Designing a nanobody against a bacterial HicB-like antitoxin domain protein

Target sequence: MLYPAYVHIGDDQHAHGVTIPDFPGCFSAADEWEDLPHMIQEAAEVYFEGEDMPVPAPTPLEQLAANPEYQGGVWLLVDIDLSKLKVKAKRVNITMSENLLHEIDRYAEQYHMTRSGLLAQAADQYIHRKQSA

Starting nanobody, numbered sequentially along the chain: QVQLQESGGGLVQPGGSLRLSCSASGSISSINIVGWYRQALGKQRELVANILSSGFTYYIDSVKGRFTISRDNAKNMVYLQMNSLKPEDTAVYFCNALRLVSSTTPRFDKYWGQGTQVTVSS

Backbone model:
């Protein structure tokens, strides 16, 4: 979904700084323009992580651009994947084979992940694999 | 002012491991975004991984499951653990830090290290 992003263009000493007005207090930055979209996506994911709130709809750009408090920057429309914004975590009990659980825990330890983090990431990748193809 | 210095680069065989370290001259607890970039010979510098002050991590697809970024605020250190190294991981690796200095613009100060060479060769 496209959201207006307000960008203060960087220079030799500053990164490109970004805020999403529809997500008050959501800030991001990147040194390179090509990195900014995924940095914004990450910031949005952090902003909504564990929150029990609806994601705000985008405000029309012409309405935001008319606000005199936005000075010295530029506006972009950025595609934010709302499906990746984590909902409030819910505790669940699951059953699986001891061999698989051991493999999961070894992998998680080797790569500095939690058991639940690994399982959530793997399930998300599997569920959406056809959409990326 | 934050000054960054990388260490831990070197020559390693395919399938080997290296741990890159980035020391900061100031407190990294105030740094919003810390990342590792790499630049292979004749290529543009690319993001490898970043870690936010919240602890949220991001990795490019080519390193997922092999590389782990972490930060130790008490030691002012950021690490990149690189496992299962491949020849295509050969590059100069740079530590990068972005600090929010004004929320109203918004404005981020940027800091780069000097880089450390990682060479993966058979």
């Amino acid at each position: 979904m496209l959201y207006p992003a307000y960008v203060h263009i960087g220079d030799d000493q500053h990164a490109h700084g970004v805020t999403i007005p529809d997500f008050p207090g959501c800030f991001s930055a990147a040194d390179e323009w090509e990195d900014l979209p995924h940095m914004i996506q990450e910031a949005a994911e952090v902003y909504f992580e564990g929150e029990d709130m609806p994601v705000p709809a985008p405000t029309p750009l012409e309405q935001l651009a008319a606000n005199p408090e936005y000075q010295g920057g530029v506006w972009l429309l950025v595609d934010i994947d709302l499906s990746k914004l984590k909902v409030k975590a819910k505790r669940v009990n699951i059953t699986m084979s001891e061999n698989l659980l051991h493999e999961i825990d070894r992998y998680a330890e080797q790569y500095h992940m939690t058991r639940s983090g690994l399982l959530a990431q793997a399930a998300d990748q599997y569920i959406h694999r056809k959409q990326s193809a | 002012q934050v000054q960054l210095q990388e260490s831990g680069g070197g020559l390693v065989q395919p399938g080997g491991s290296l741990r890159l370290s980035c020391s900061a001259s100031g407190s990294i607890s105030s740094i919003n975004i810390v990342g590792w970039y790499r630049q292979a010979l004749g290529k543009q510098r690319e993001l490898v991984a970043n870690i936010l002050s919240s602890g949220f991590t991001y990795y490019i697809d080519s390193v997922k499951g092999r590389f782990t970024i972490s930060r130790d605020n008490a030691k002012n250190m950021v690490y990149l653990q690189m496992n299962s190294l491949k020849p295509e991981d050969t590059a100069v690796y740079f530590c990068n830090a972005l600090r929010l200095v004004s929320s109203t613009t918004p404005r981020f100060d940027k800091y780069w290290g000097q880089g450390t060479q990682v060479t993966v060769s058979s």

All structures and binding effects described here are computed predictions, and none has been measured.

1. What does Leu98→Ile + Phe108→Met do in the binder's CDR3? Leu98 rests on target Ala15, Ala29 and Ala30, while Phe108 covers target Gly17, Phe27, Ser28 and Ala29 and pairs its backbone with Ala15. The step is a large predicted loss. No reliable pose emerges, so the idea that this patch needs the original side-chain shapes is only an inference.

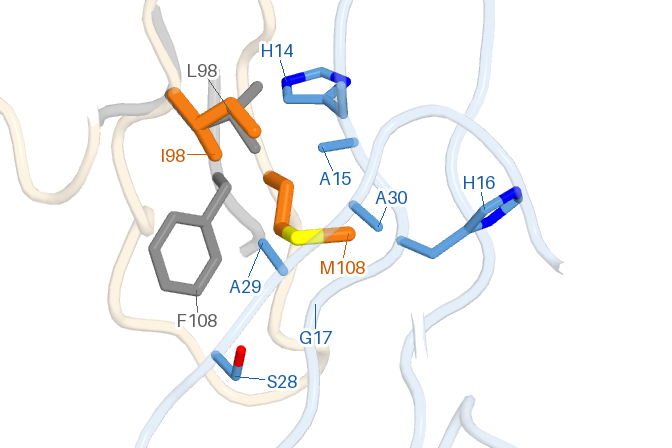
Phe108→Met + Leu98→Ile is overlaid on the earlier pose, with old side chains gray, new ones orange, and target residues, including Ala15, Gly17 and Ala29, blue. These views use one predicted model apiece and draw its polar contacts as dashes; only those that persist from model to model count as bonds in the text.

2. How does Ile33→Thr + Asn50→Thr fare? Ile33 in CDR1 touches target Ala29 and Met39, and Asn50 in CDR2 meets the same methionine. The pair comes out behind in the prediction. Its placement is uncertain, but a smaller, more polar residue at 33 may cover this nonpolar spot less well.

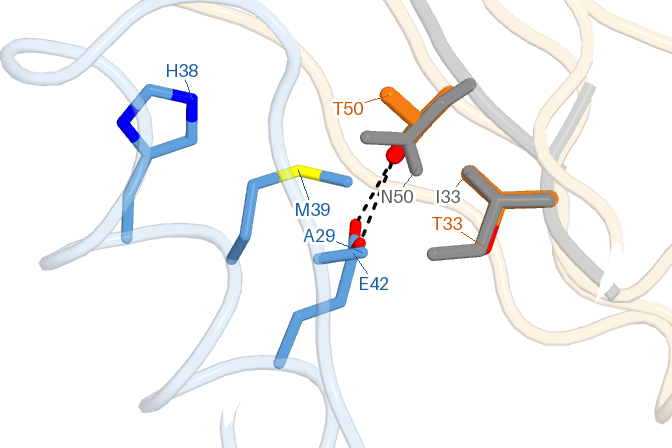
Asn50→Thr + Ile33→Thr is shown with target Ala29, His38, Met39 and Glu42.

3. What follows from Asn96→Lys + Arg107→Tyr in CDR3? Asn96 hydrogen-bonds to target Asp31, and Arg107 to target His8 and His14. The change is predicted to be very harmful. Lysine might seem a natural partner for aspartate, but there is no dependable structure to show such a pairing or which replacement costs more.

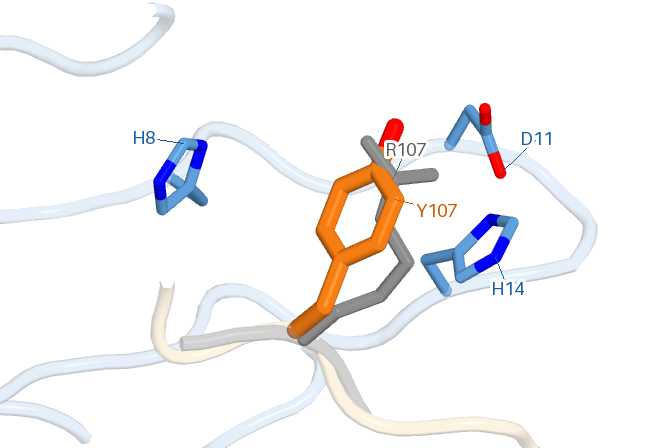
Arg107→Tyr appears beside target His8, Asp11 and His14.

4. What is the effect of Tyr58→Trp + Asp109→Gln? Tyr58 in CDR2 lies against the target's helical His38 and Glu42, and Asp109 in CDR3 hydrogen-bonds to target His14. This is a predicted gain and becomes the best design so far. Trp58 keeps both neighbors, while Gln109 only grazes target Gln13 and His14. Binder Leu47 gains target Asp35, and binder Phe56 trades target Glu42 for Glu49. A broader ring may cover the helix better, or shedding a negative charge may suit this acidic target.

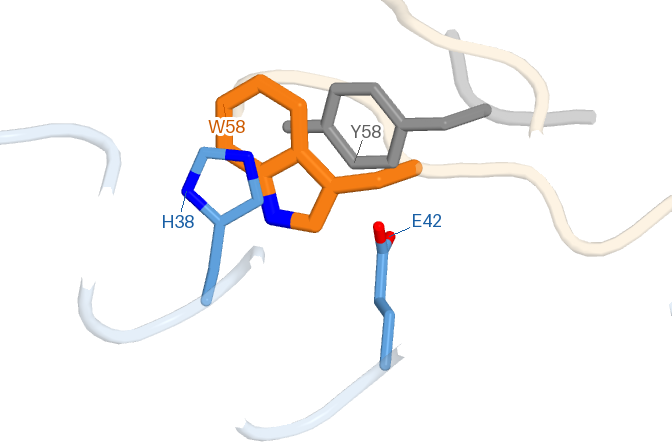
Tyr58→Trp is drawn with target His38 and Glu42.

5. Does Phe56→His + Trp58→Gln in CDR2 make a difference? Phe56 contacts target Glu45, Val46 and Glu49, and Trp58 contacts target His38 and Glu42. The step is predicted to be harmless but no improvement, and is not kept. His56 hydrogen-bonds to target Glu42 and Gln58 to target His38, so new polar bonds may offset the lost aromatic surface.

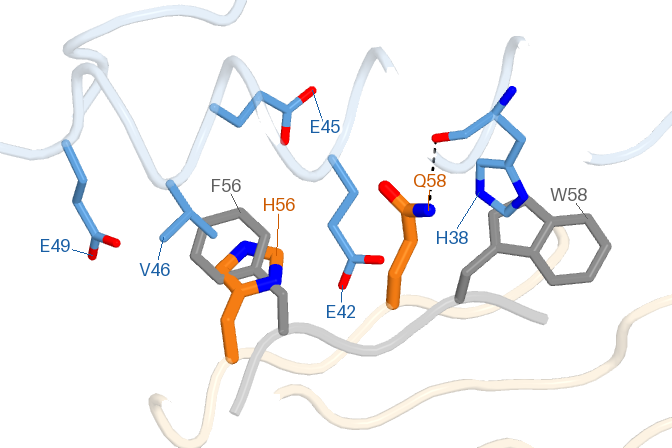
Phe56→His + Trp58→Gln is shown along target His38, Glu42, Glu45, Val46 and Glu49.

6. How does CDR3 take Leu98→Phe + Leu100→Phe + Gln109→Asn? Leu98 sits on the target's alanine patch, Leu100 touches target Phe27, and Gln109 skims target Gln13 and His14. The result is a predicted loss. Both phenylalanines keep the old contacts, Phe98 adds target Asp31, and Asn109 hydrogen-bonds to target His14. These contacts do not explain the loss, though crowding by the rings is possible.

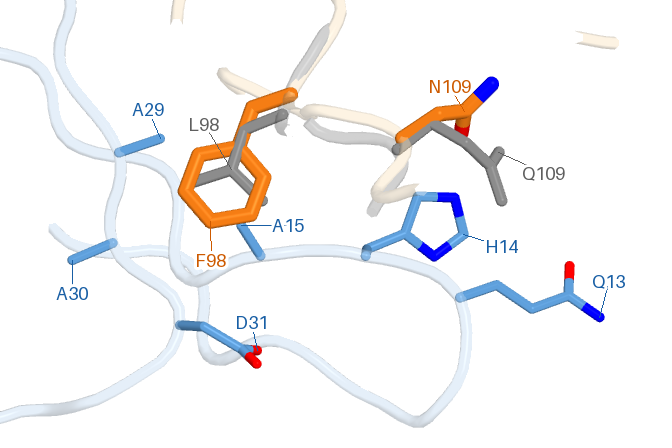
Leu98→Phe + Gln109→Asn appears among target Gln13, His14, Ala15, Ala29, Ala30 and Asp31.

7. What comes of Ile33→Ala + Leu98→Ile + Gln109→Tyr? Ile33 and Leu98 together cover the target's alanine patch and Met39, while Gln109 lightly brushes target Gln13 and His14. The variant falls far behind in the prediction. It cannot be placed reliably, and one possible cause is a gap left by the short alanine.

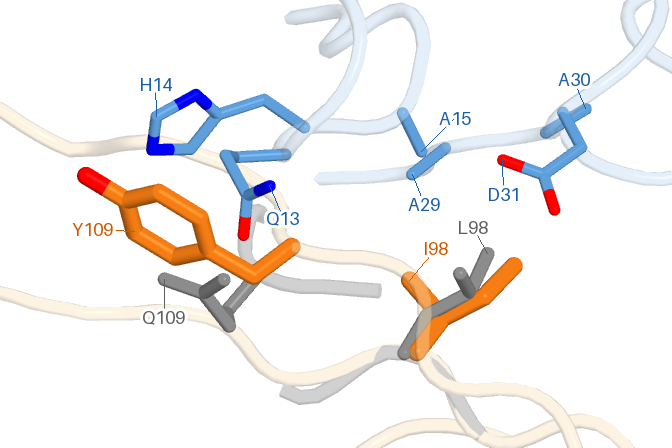
Leu98→Ile + Gln109→Tyr is overlaid on the earlier pose near target His14, Ala15, Ala29 and Ala30.

8. What about Ile33→Tyr + Ser54→Leu + Leu98→Ile? Ile33 touches target Ala29 and Met39, Ser54 in CDR2 touches target Val46, and Leu98 covers the alanines. The combination is predicted to be harmful. Leu54 and Ile98 keep their partners, but Tyr33 loses target Ala29. Binder Asn50 also leaves target Met39, and binder Pro106 leaves target Gly17 and Val18, suggesting that added bulk disturbs the surrounding fit.

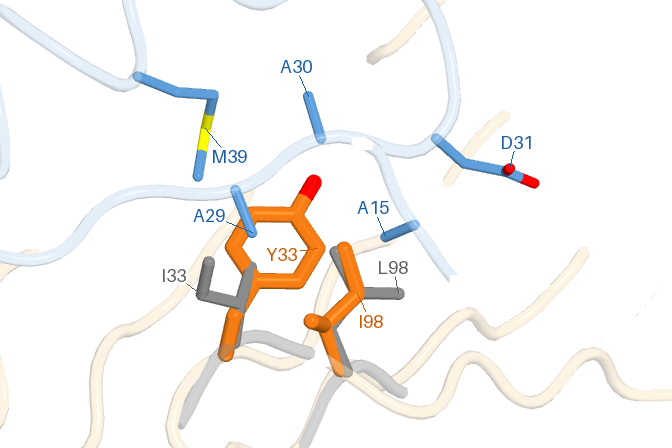
Leu98→Ile + Ile33→Tyr is drawn with target Ala15, Ala29, Ala30 and Met39.

9. Where does Ile33→Asp + Phe56→Ser + Leu98→Asp lead? Ile33 and Leu98 share the target's nonpolar surface around Ala29, and Phe56 lies by target Glu45, Val46 and Glu49. A large predicted loss follows. There is no trustworthy pose, but the aspartates are plausible causes, since burying charge against alanine and methionine is costly.

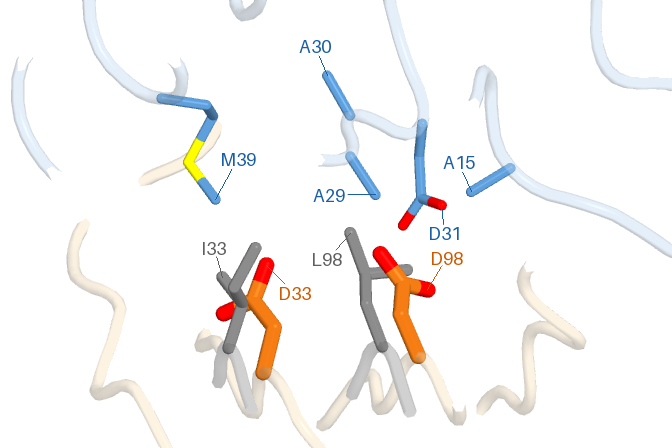
Leu98→Asp + Ile33→Asp is shown near target Ala15, Ala29, Ala30, Asp31 and Met39.

10. What does Trp58→Leu + Pro106→Gln + Phe108→Val bring? Trp58 meets target His38 and Glu42. In CDR3, Pro106 lies across target Gly17, Val18, Thr19 and Phe27, and Phe108 covers the adjoining strand surface. This step comes out far behind in the prediction. No clear binding mode remains, perhaps because three rings that supply shape and packing disappear together.

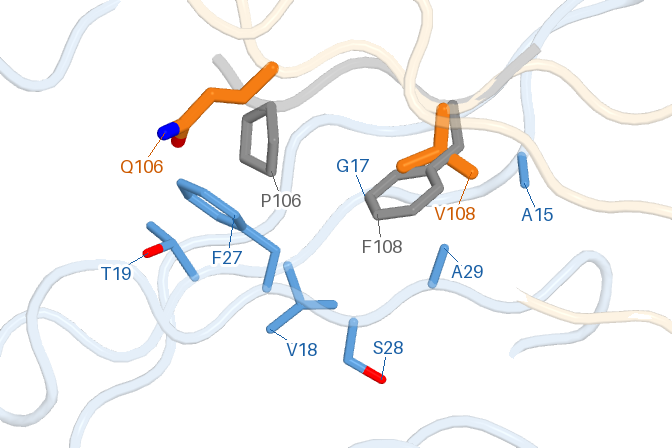
Phe108→Val + Pro106→Gln is overlaid on the earlier pose by target Gly17, Val18, Thr19, Phe27 and Ala29.

11. How does Ser54→Val + Trp58→Gln compare with the best design so far? Ser54 touches target Val46, and Trp58 spans target His38 and Glu42. It comes out behind in the prediction. Val54 hardly reaches Val46, Gln58 keeps only Glu42, and binder Ile33, Leu47 and Phe56 also lose contacts. Unlike in step 5, glutamine makes no bond to target His38, which may leave the missing ring uncompensated.

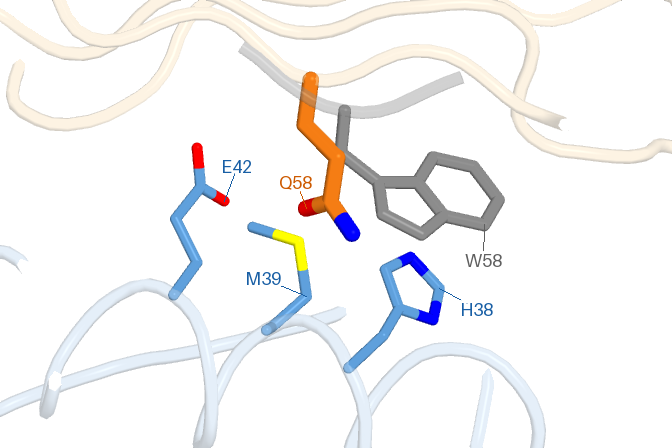
Trp58→Gln appears with target His38, Met39 and Glu42.

12. What happens with Ile33→Leu + Phe108→Leu + Lys110→Tyr? Ile33 touches target Ala29 and Met39, and Phe108 rests on the strands. Lys110 in CDR3 follows the target's loop from Asp11 to His14, bonding to its backbone, and forms a salt bridge with target Asp31. The predicted loss is large. The binder adopts another pose, with Leu33 on target Phe27, Leu108 on target Ser28, Met39 and Ala43, and Tyr110 on target Val46. The old residues probably help fix its orientation.

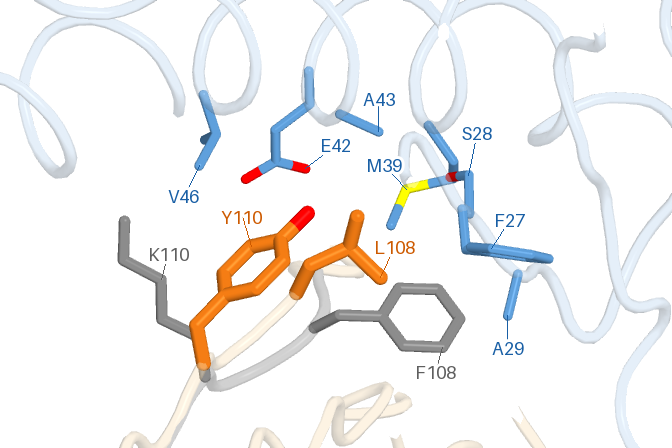
Phe108→Leu + Lys110→Tyr is shown near target Ser28, Met39, Ala43 and Val46, with the old binder overlaid on the new pose.

13. How does CDR2 respond to Phe56→Leu + Trp58→Asn? Phe56 contacts target Glu45, Val46 and Glu49, and Trp58 contacts target His38 and Glu42. The pair is predicted to be strongly harmful. Leu56 touches target Glu42 and Val46, while Asn58 hydrogen-bonds to Glu42 but misses His38. As in step 11, losing that histidine may matter, although neither replacement is tested alone.

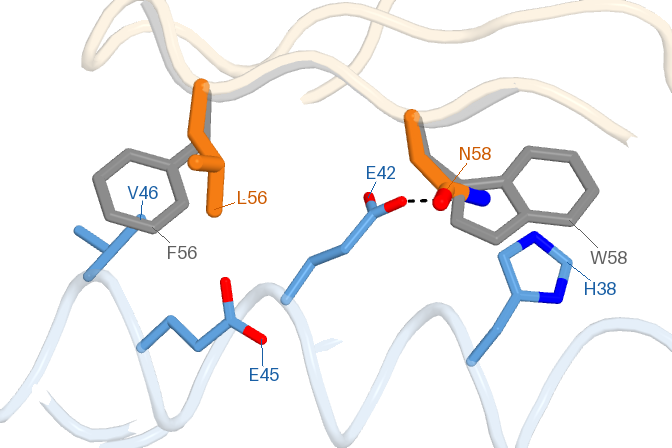
Phe56→Leu + Trp58→Asn is drawn by target His38, Glu42, Glu45 and Val46, with the old binder overlaid on the new pose.

14. What results from Asn50→Leu + Leu98→Lys? Asn50 now hydrogen-bonds to target His38 and Glu42 besides touching Met39, and Leu98 covers the target's alanines. The prediction puts this variant far behind. Its pose is unresolved, but leucine cannot make those side-chain bonds and lysine brings charge to a nonpolar patch, so either could be responsible.

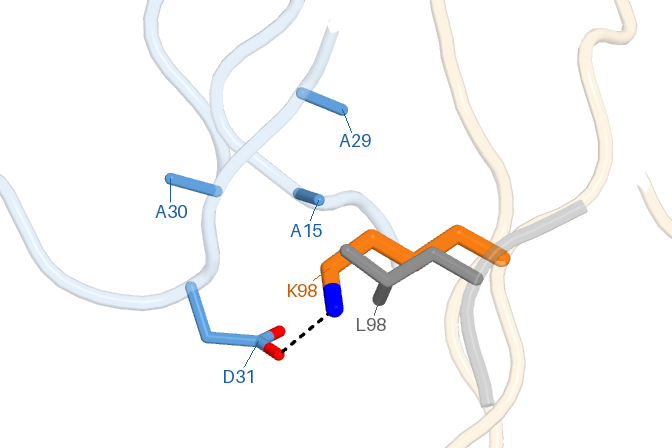
Leu98→Lys appears beside target Ala15, Ala29, Ala30 and Asp31.

15. How does Phe56→Ser + Pro106→Thr turn out? Phe56 lies along target Glu45, Val46 and Glu49, and Pro106 on target Gly17, Val18, Thr19 and Phe27. The step comes out ahead in the prediction and becomes the best design so far. Ser56 and the backbone of binder Thr57 both hydrogen-bond to target Glu42. Meanwhile Thr106 loses target Thr19, binder Trp58 leaves Glu42, and binder Lys110 gives up its contact and salt bridge with target Asp31. The new bonds may outweigh these losses. Ser56 also appears in step 9, which points to the aspartates as the trouble there.

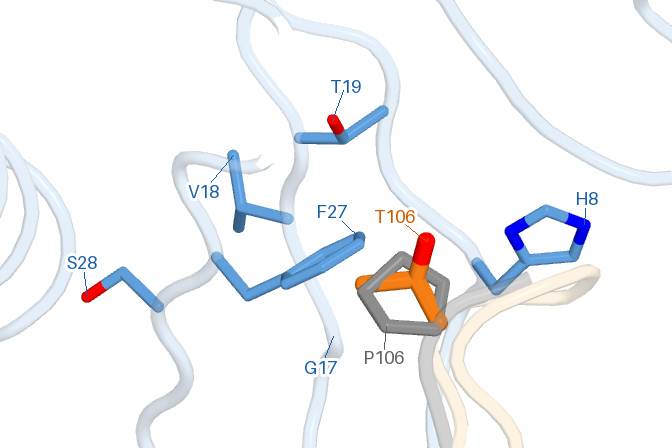
Pro106→Thr is shown with target Gly17, Val18, Thr19 and Phe27.

16. What does Ser103→Thr + Thr106→Pro + Arg107→Glu do in CDR3? Ser103 touches target Phe27, and Thr106 touches target Gly17, Val18 and Phe27. Arg107 now leans on target His14 and bonds to the backbone of target Ile9. The change is predicted to be helpful and is kept. Thr103 stays on Phe27, Pro106 recovers target Thr19, and Glu107 hydrogen-bonds to His14, though binder Thr105 loses a backbone bond to target His8. The restored proline packing or the new histidine bond could account for the gain.

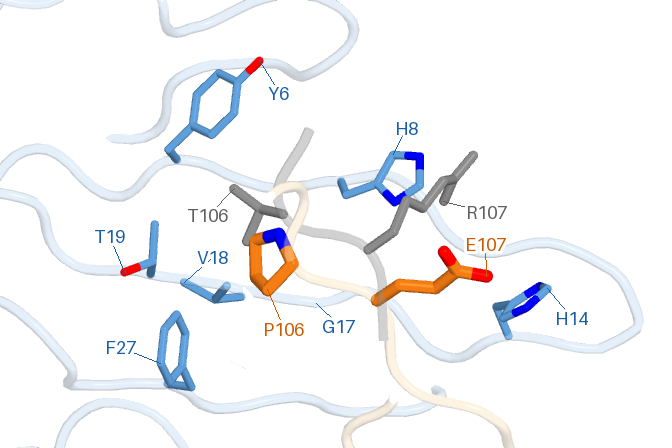
Thr106→Pro + Arg107→Glu is drawn with target His8, His14, Gly17, Val18, Thr19 and Phe27.

The best design overall is: QVQLQESGGGLVQPGGSLRLSCSASGSISSINIVGWYRQALGKQRELVANILSSGSTWYIDSVKGRFTISRDNAKNMVYLQMNSLKPEDTAVYFCNALRLVSTTTPEFQKYWGQGTQVTVSS

It carries Phe56→Ser + Tyr58→Trp + Ser103→Thr + Arg107→Glu + Asp109→Gln. It comes out far ahead of the start in the prediction, with a confidently modelled interface.

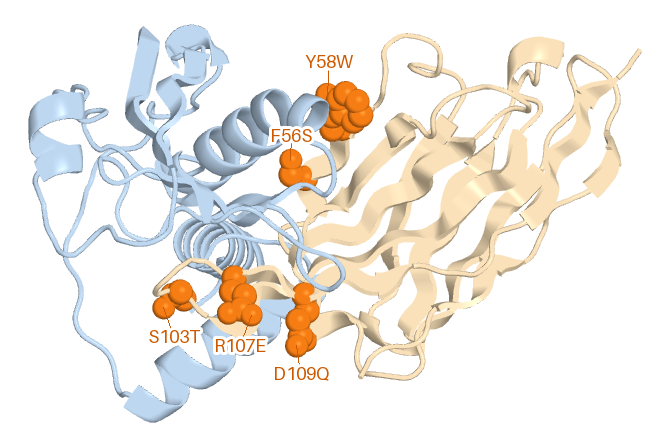
The final complex shows the target in pale blue and the binder in pale orange, with side chains that differ from the start as orange spheres.

On the target's strands and nearby nonpolar surface, the predictions favor closely fitted hydrophobic binder residues: Ile33 against Ala29 and Met39, Leu98 on the alanine patch, and Pro106 and Phe108 over Gly17 and Phe27. Threonine is tolerated at 106, but every variant altering 33, 98 or 108 falls behind, always in combination with other replacements.

Along the target's helix, they favor Trp58 against His38 and small hydrogen-bond donors, Asn50 and Ser56, facing Glu42. The target's loops take polar partners from the binder: Glu107 for His14, Lys110 for the backbone of Asp11 and Gln13, and Asn96 and framework Trp112 for Asp31.

The predictions argue against charge or altered bulk at binder positions 33 and 98, removing the ring at 108, and any residue at 58 that loses touch with target His38.